# Reading a minibinder's interface with a bacterial methyltransferase-domain protein

The target is a bacterial protein containing a methylated-DNA-[protein]-cysteine S-methyltransferase DNA binding domain, and the binder is a 75-residue helical miniprotein.

Target sequence: MSKTRQKPAERRRSFNARVYEIVRIIPTGKIMTYGAIGRLIPPPRGVDGGAYEKVRARWVGYALADCPDDIPWHRVINAAGRVSPRPGYDGMRQRILLEQEGVIFDEHGRVNLQDYLWTPLASWLTRHGLRPARG

Starting design: MSRPEEAFRALRRWVAEHEPDISEETARSLAAIADDIGGDSAEEIVADFSDYYGGSKDEERRRAFVRTRRAVVRR

Modelled complex:
Amino acid sequence: MSKTRQKPAERRRSFNARVYEIVRIIPTGKIMTYGAIGRLIPPPRGVDGGAYEKVRARWVGYALADCPDDIPWHRVINAAGRVSPRPGYDGMRQRILLEQEGVIFDEHGRVNLQDYLWTPLASWLTRHGLRPARG
Amino acid sequence: MSRPEEAFRALRRWVAEHEPDISEETARSLAAIADDIGGDSAEEIVADFSDYYGGSKDEERRRAFVRTRRAVVRR
Repeated sequence: MSKTRQKPAERRRSFNARVYEIVRIIPTGKIMTYGAIGRLIPPPRGVDGGAYEKVRARWVGYALADCPDDIPWHRVINAAGRVSPRPGYDGMRQRILLEQEGVIFDEHGRVNLQDYLWTPLASWLTRHGLRPARG
Repeated sequence: MSRPEEAFRALRRWVAEHEPDISEETARSLAAIADDIGGDSAEEIVADFSDYYGGSKDEERRRAFVRTRRAVVRR
């Protein structure tokens, strides 16, 4: 009955909840990258920190691929400044949603990340047990 | 063979062995996401996907559902 017996599915759900907590507060017209979100979330219990660093951005992507309808997943893009093309996702829909929020894509389908990147306040991160945004 | 197609094949094999309830469409989406975010090889994608789901065949089989984001698809 101890918390030390947390099952892998419970770890995944806990990680996903952290992703959703962060994504939910990204303001309209702002964005974060998968990597930036992953850097804010501490390694799950029992996961090696070095191994986690290599995979955390993809884990954020997995969490957002199948997330509740009220999560603004469209505000998360890759580090190249692009929405991800996906057969099971509508990448065109993601771009449309961002454009409706005032985000501008260039002729190569990229956004200028410097114009739109957003990070939660340090005090918010601390209160939520998340890592500081360095960089 | 293209990187996304190789990743899809590898992930489909993994899903068939560990979580047969995930649809082929979902597996394609996960593979495309993994490749887009920086998977270097099909082996790495399978390994990190296995770690994300816990790496246990029992746990992966007990995962009830990985719902697709298609619930918001066109009207």

The starting design sits mainly on its second and third helices. From helix 2, L30 and A34 lie against target Y62, I33 covers target G61 and A65, and I37 fits among target Y34, A57 and R58. Binder D36 hydrogen-bonds to target N78 and S84. From helix 3, D48 forms a salt bridge with target R58, F49 meets target Y62, and Y52 rests against target R12, W59 and Y62.

All the structures and binding effects here come from computation, not from experiment. Each design is compared with the reference, the best one up to that point.

## 1. A7L

A7L gives a predicted gain. Neither alanine nor leucine at this helix 1 position keeps steady contact with the target, but the interface adjusts elsewhere. Binder T26 now touches target D66, binder D40 and I45 engage target R58, and binder D48 loses a backbone hydrogen bond to target W59. Leucine may settle the binder's helices against one another, though that is an inference. A7L joins the reference.

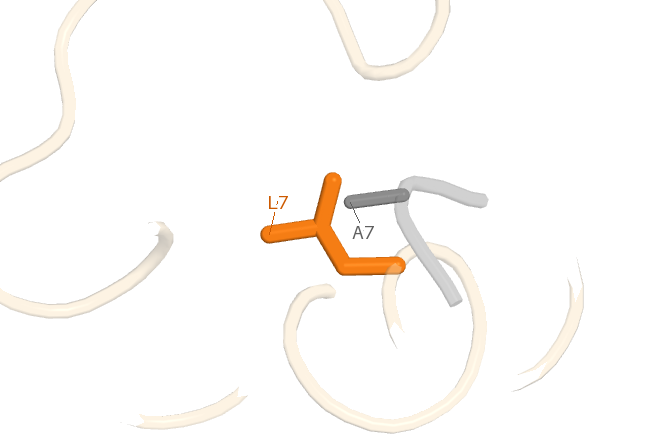
Binder A7L, with the old side chain gray and the new one orange; target residues, blue in these close-ups, are too distant to appear here. These views use one predicted model apiece and draw its polar contacts as dashes; some don't hold up in repeat predictions, and the text doesn't count them.

## 2. D36E

With D36E, the design comes out behind in the prediction. The helix 2 aspartate hydrogen-bonds to target N78 and S84 and lies against P85, whereas the glutamate version cannot be placed reliably on the target. The charge is unchanged, so reach is the likely problem: an extra methylene could carry the carboxylate past its partners. D36 stays.

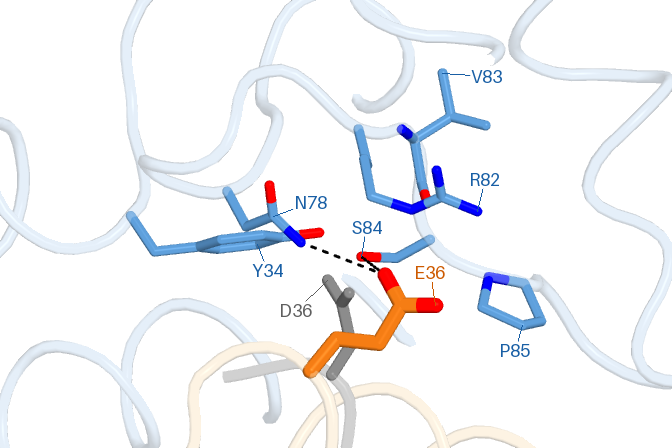
Binder D36E near target N78, S84 and P85.

## 3. D36Y

D36Y brings a large predicted loss. Again the model finds no convincing arrangement for the complex. Tyrosine can hydrogen-bond, but its hydroxyl sits beyond a bulky ring, far from where the carboxylate meets target N78 and S84. Together with the glutamate result, this suggests a site suited to a short polar side chain, and the change is dropped.

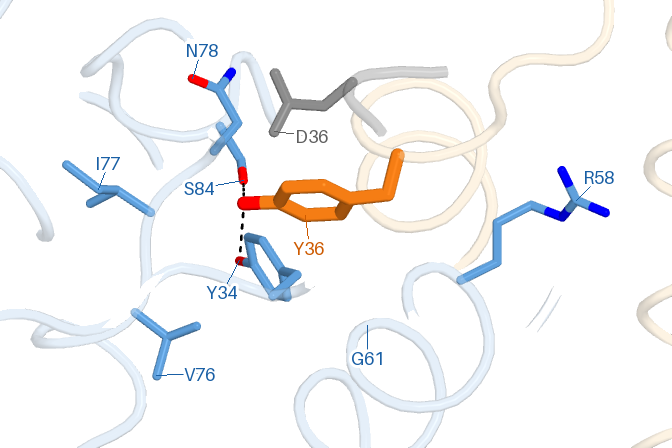
Binder D36Y with target Y34, N78 and S84 among the surrounding residues.

## 4. I37V

The prediction puts I37V behind the reference. Valine touches the same target residues as isoleucine, Y34, A57 and R58, and binder D48 even regains its backbone hydrogen bond to target W59. The contacts alone therefore do not explain the loss. Plausibly valine, one carbon smaller, fills this helix 2 site less completely. Isoleucine is retained.

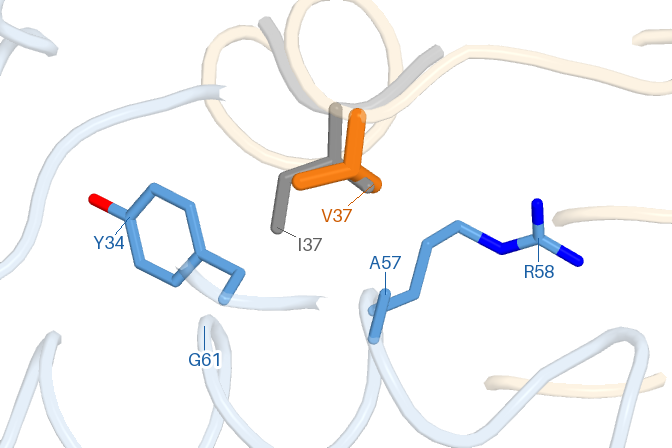
Binder I37V beside target Y34, A57, R58 and G61.

## 5. L30Q

L30Q comes out ahead in the prediction. Leucine on helix 2 lies against target Y62 and A65; glutamine keeps that contact and adds a hydrogen bond to the backbone of Y62. Binder I33 also picks up target Y34. The amide probably helps by satisfying a main-chain polar group that leucine could only cover, with little difference in bulk. The reference now carries A7L/L30Q.

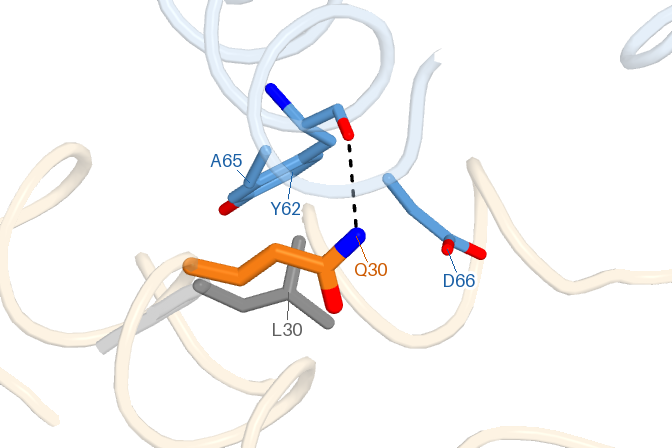
Binder L30Q next to target Y62, A65 and D66.

## 6. I33K

For I33K the result is a predicted loss. Isoleucine spans target Y34, G61 and A65 from helix 2. Lysine hydrogen-bonds to target Y34 and still touches G61, but gives up A65, and the binder shifts. New hydrogen bonds join binder S29 to target D90 and binder D36 to target N78 through the backbone, while D36 loses target S84 and binder R28 leaves target P87.

The added polar contacts apparently do not repay the loss of a branched hydrophobic side chain over the small glycine and alanine. I33 remains.

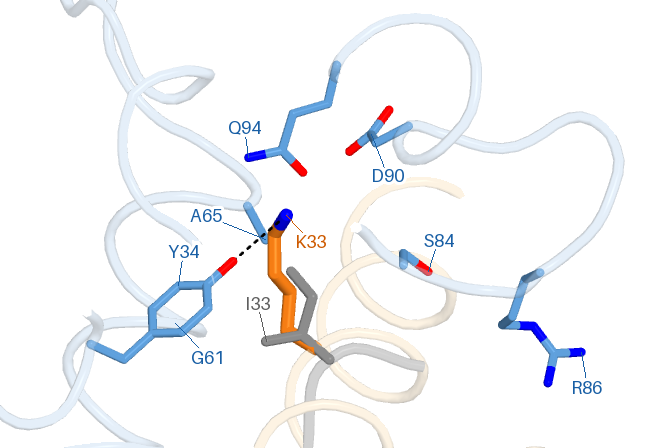
Binder I33K with target Y34, G61, A65 and their neighbours.

## 7. A34D/Y52K

The pair A34D/Y52K falls far behind in the prediction. In the reference, binder A34 tucks against target R58 and Y62, while binder Y52 contacts target R12, W59 and Y62 and hydrogen-bonds to N16. No dependable binding mode emerges with both replaced. Aspartate puts charge into a close-fitting spot, and lysine removes an aromatic ring while bringing positive charge toward target R12. Either could be costly, and this design cannot separate them. Neither is kept.

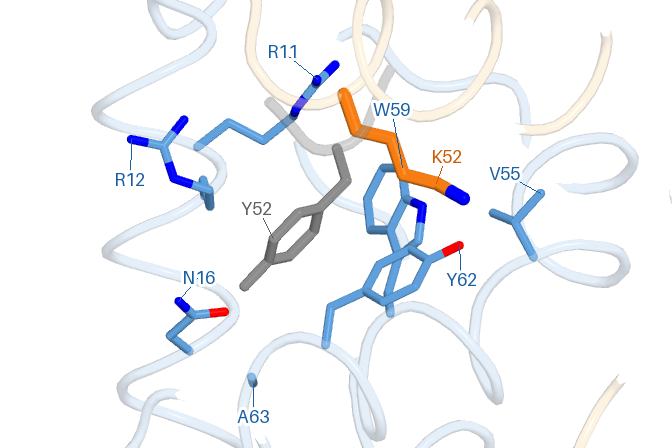
Binder Y52K, with the variant laid onto the earlier design's pose, near target R12, N16, W59 and Y62.

## 8. S2T

S2T leaves the prediction essentially unchanged. The residue lies in the binder's N-terminal loop, where neither serine nor threonine holds a contact with the target, so an extra methyl group has little to act on. The reference keeps serine.

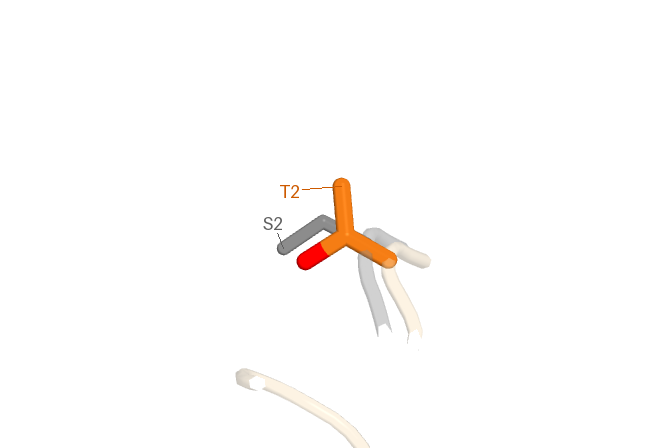
Binder S2T, with no target residue close enough to be drawn.

## 9. Q30R

A large predicted loss follows from Q30R. Glutamine hydrogen-bonds to the backbone of target Y62 and touches A65; with arginine, the binder's placement becomes uncertain. Target D66 is nearby and might seem an inviting partner for a positive charge. Yet leucine and glutamine are both accommodated here, which suggests room for a medium, neutral side chain but not a long, charged one. Q30 stays.

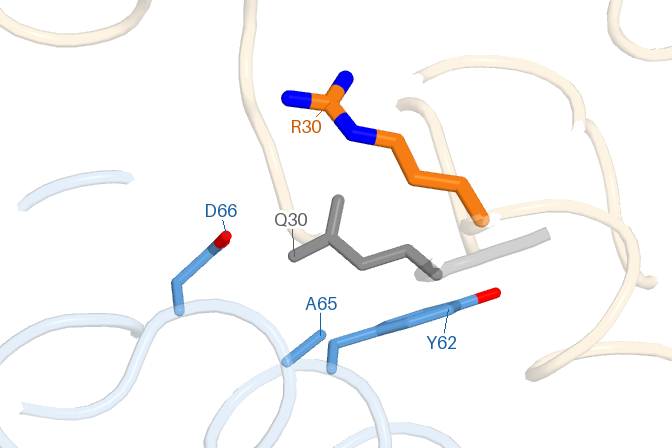
Binder Q30R near target Y62, A65 and D66.

## 10. A27L

A27L moves the design ahead in the prediction. This helix 2 position has no lasting target contact before or after, and the only difference at the interface is that binder R28 leaves target P87. The contacts do not account for the gain, although better packing within the binder is a possibility. The reference becomes A7L/A27L/L30Q.

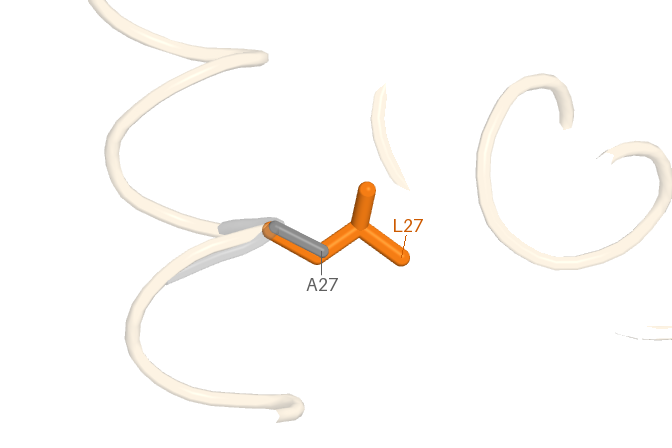
Binder A27L, with no target residue within drawing range.

## 11. A34K

A34K ends up well behind in the prediction, a large loss. Alanine's methyl group fits against target R58 and Y62, and with lysine the model no longer settles on a complex. A long side chain probably cannot fit where the helices approach so closely, and its positive charge may also be unwelcome beside the arginine. The change is discarded.

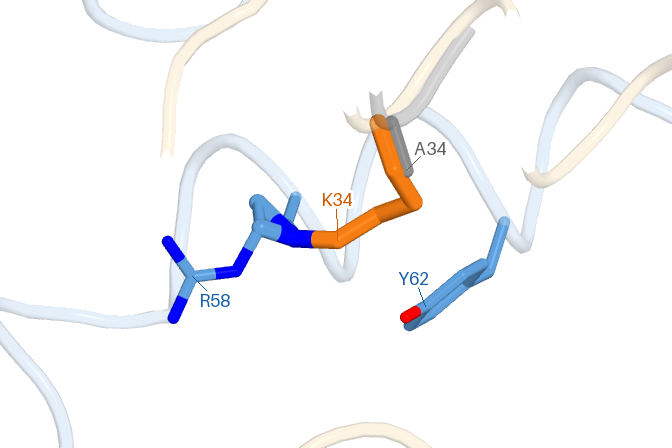
Binder A34K beside target R58 and Y62.

## 12. A32S/F49S

Together, A32S/F49S produce a large predicted loss. Binder position 32 only grazes target P85, R86 and P87 with either side chain. On helix 3, serine 49 still touches target Y62 and adds a hydrogen bond to it. Elsewhere, binder E19 forms a salt bridge with target R12, binder Y52 gains a backbone hydrogen bond to that arginine, and binder D51 meets target W59.

So a design can gain contacts and still fare worse. Losing the phenylalanine ring, which may also support the binder's core, is the more natural suspect, but neither change is tested alone. Both are dropped.

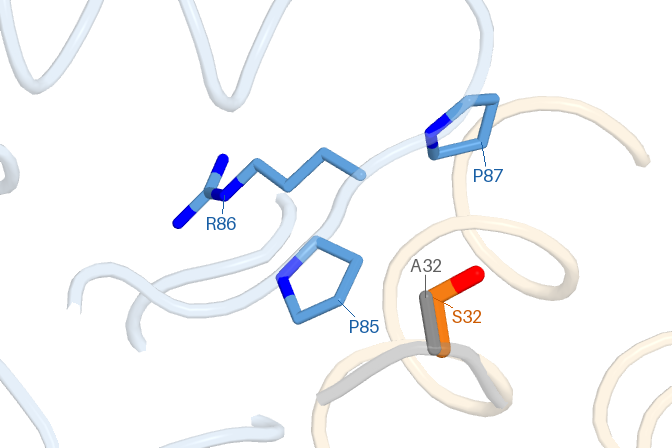
Binder A32S near target P85, R86 and P87.

## 13. A34E

The prediction for A34E is a large loss. Glutamate might be expected to pair with target R58, but alanine's snug contact with R58 and Y62 gives way to a complex that cannot be modelled with confidence. Since both charge signs fare badly here, as does the pair containing aspartate, the likely explanation is too little room for a larger, charged group. A34 is retained.

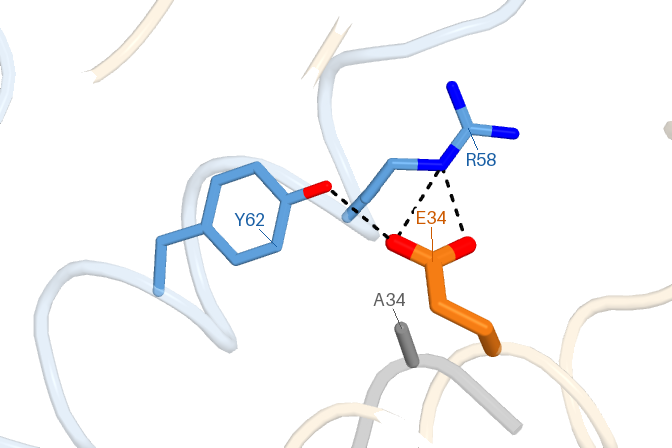
Binder A34E beside target R58 and Y62.

## 14. L11F/S29R

L11F/S29R yields a predicted gain. On helix 1, leucine 11 has no steady target contact, whereas phenylalanine reaches target Y62. On helix 2, serine 29 merely brushes target A65 and P87. Arginine lies along A65, hydrogen-bonds to its backbone and forms a salt bridge with target D90, despite approaching the like charge of target R86. Binder D48 also gains close contact with target R58.

Both new side chains extend the interface, so the credit cannot be divided. Both enter the reference.

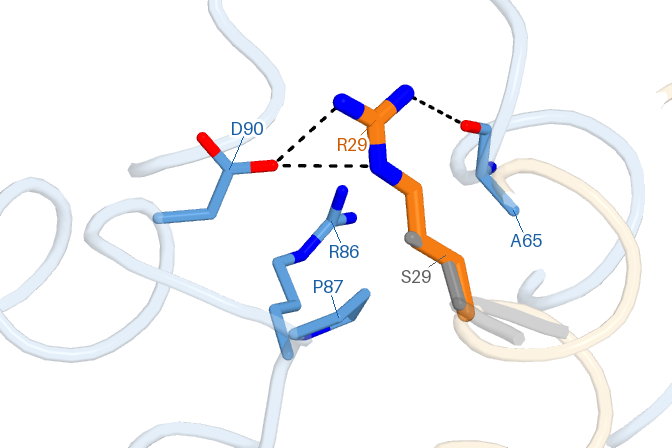
Binder S29R with target A65, R86, P87 and D90.

## 15. E25R/D51A

E25R/D51A comes out about level in the prediction. Binder position 25, on helix 2, stays clear of the target with either charge. On helix 3, replacing D51 loses a backbone hydrogen bond to target R11, leaving alanine in glancing contact with target R11 and W59. The changes could each be minor or could offset one another. The reference stands.

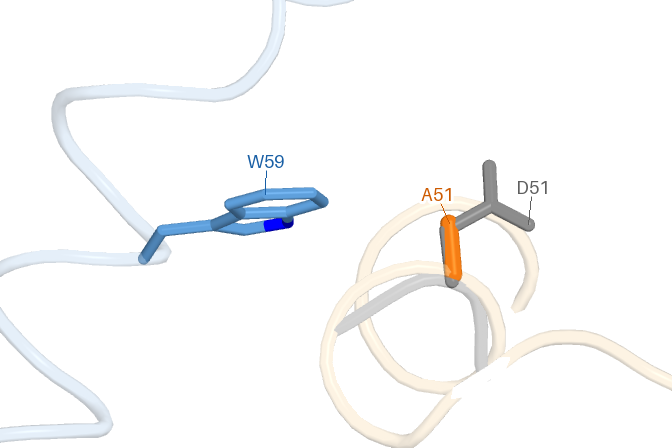
Binder D51A, from the paired change, near target W59.

## 16. D51A

On its own, D51A makes no appreciable predicted difference. The backbone hydrogen bond to target R11 again disappears, and alanine just skims target W59. That bond seems to contribute little, and the comparison suggests that E25R is also close to neutral. D51 stays.

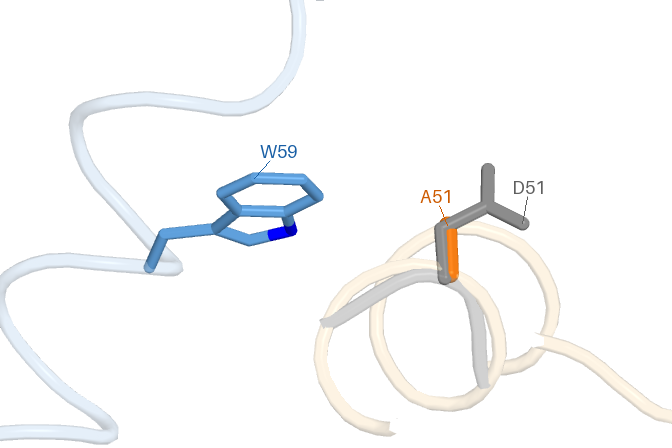
Binder D51A as a single change, near target W59.

## The best design and what the target favors

The best design carries A7L/L11F/A27L/S29R/L30Q. It comes out far ahead of the start in the prediction, with a confidently modelled interface.

Final design: MSRPEELFRAFRRWVAEHEPDISEETLRRQAAIADDIGGDSAEEIVADFSDYYGGSKDEERRRAFVRTRRAVVRR

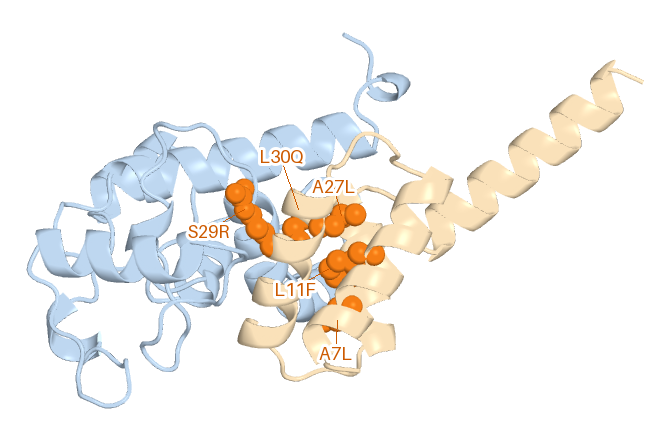
The whole final complex, with the target pale blue, the binder pale orange and the side chains that differ from the start as orange spheres.

The predictions favor a binder that fits closely along the target helix bearing R58, W59, Y62 and A65. Binder helix 2 does best with isoleucine at 33 and 37, a small alanine at 34, and a neutral glutamine at 30 that can bond to the target backbone. A short aspartate at binder position 36 suits target N78 and S84.

Binder F11, F49 and Y52 surround target Y62 with aromatic rings, while binder R29 reaches target D90; these are supported only by paired changes. Binder D40 and D48 pair with target R58 but are never varied. Away from the contact surface, leucine is favored at binder positions 7 and 27, and positions 2, 25 and 51 appear tolerant of the changes tried.

The predictions argue against long or charged side chains at binder positions 30, 33 and 34, enlarging D36, shrinking I37, and assuming that extra polar contacts will make up for lost hydrophobic fit.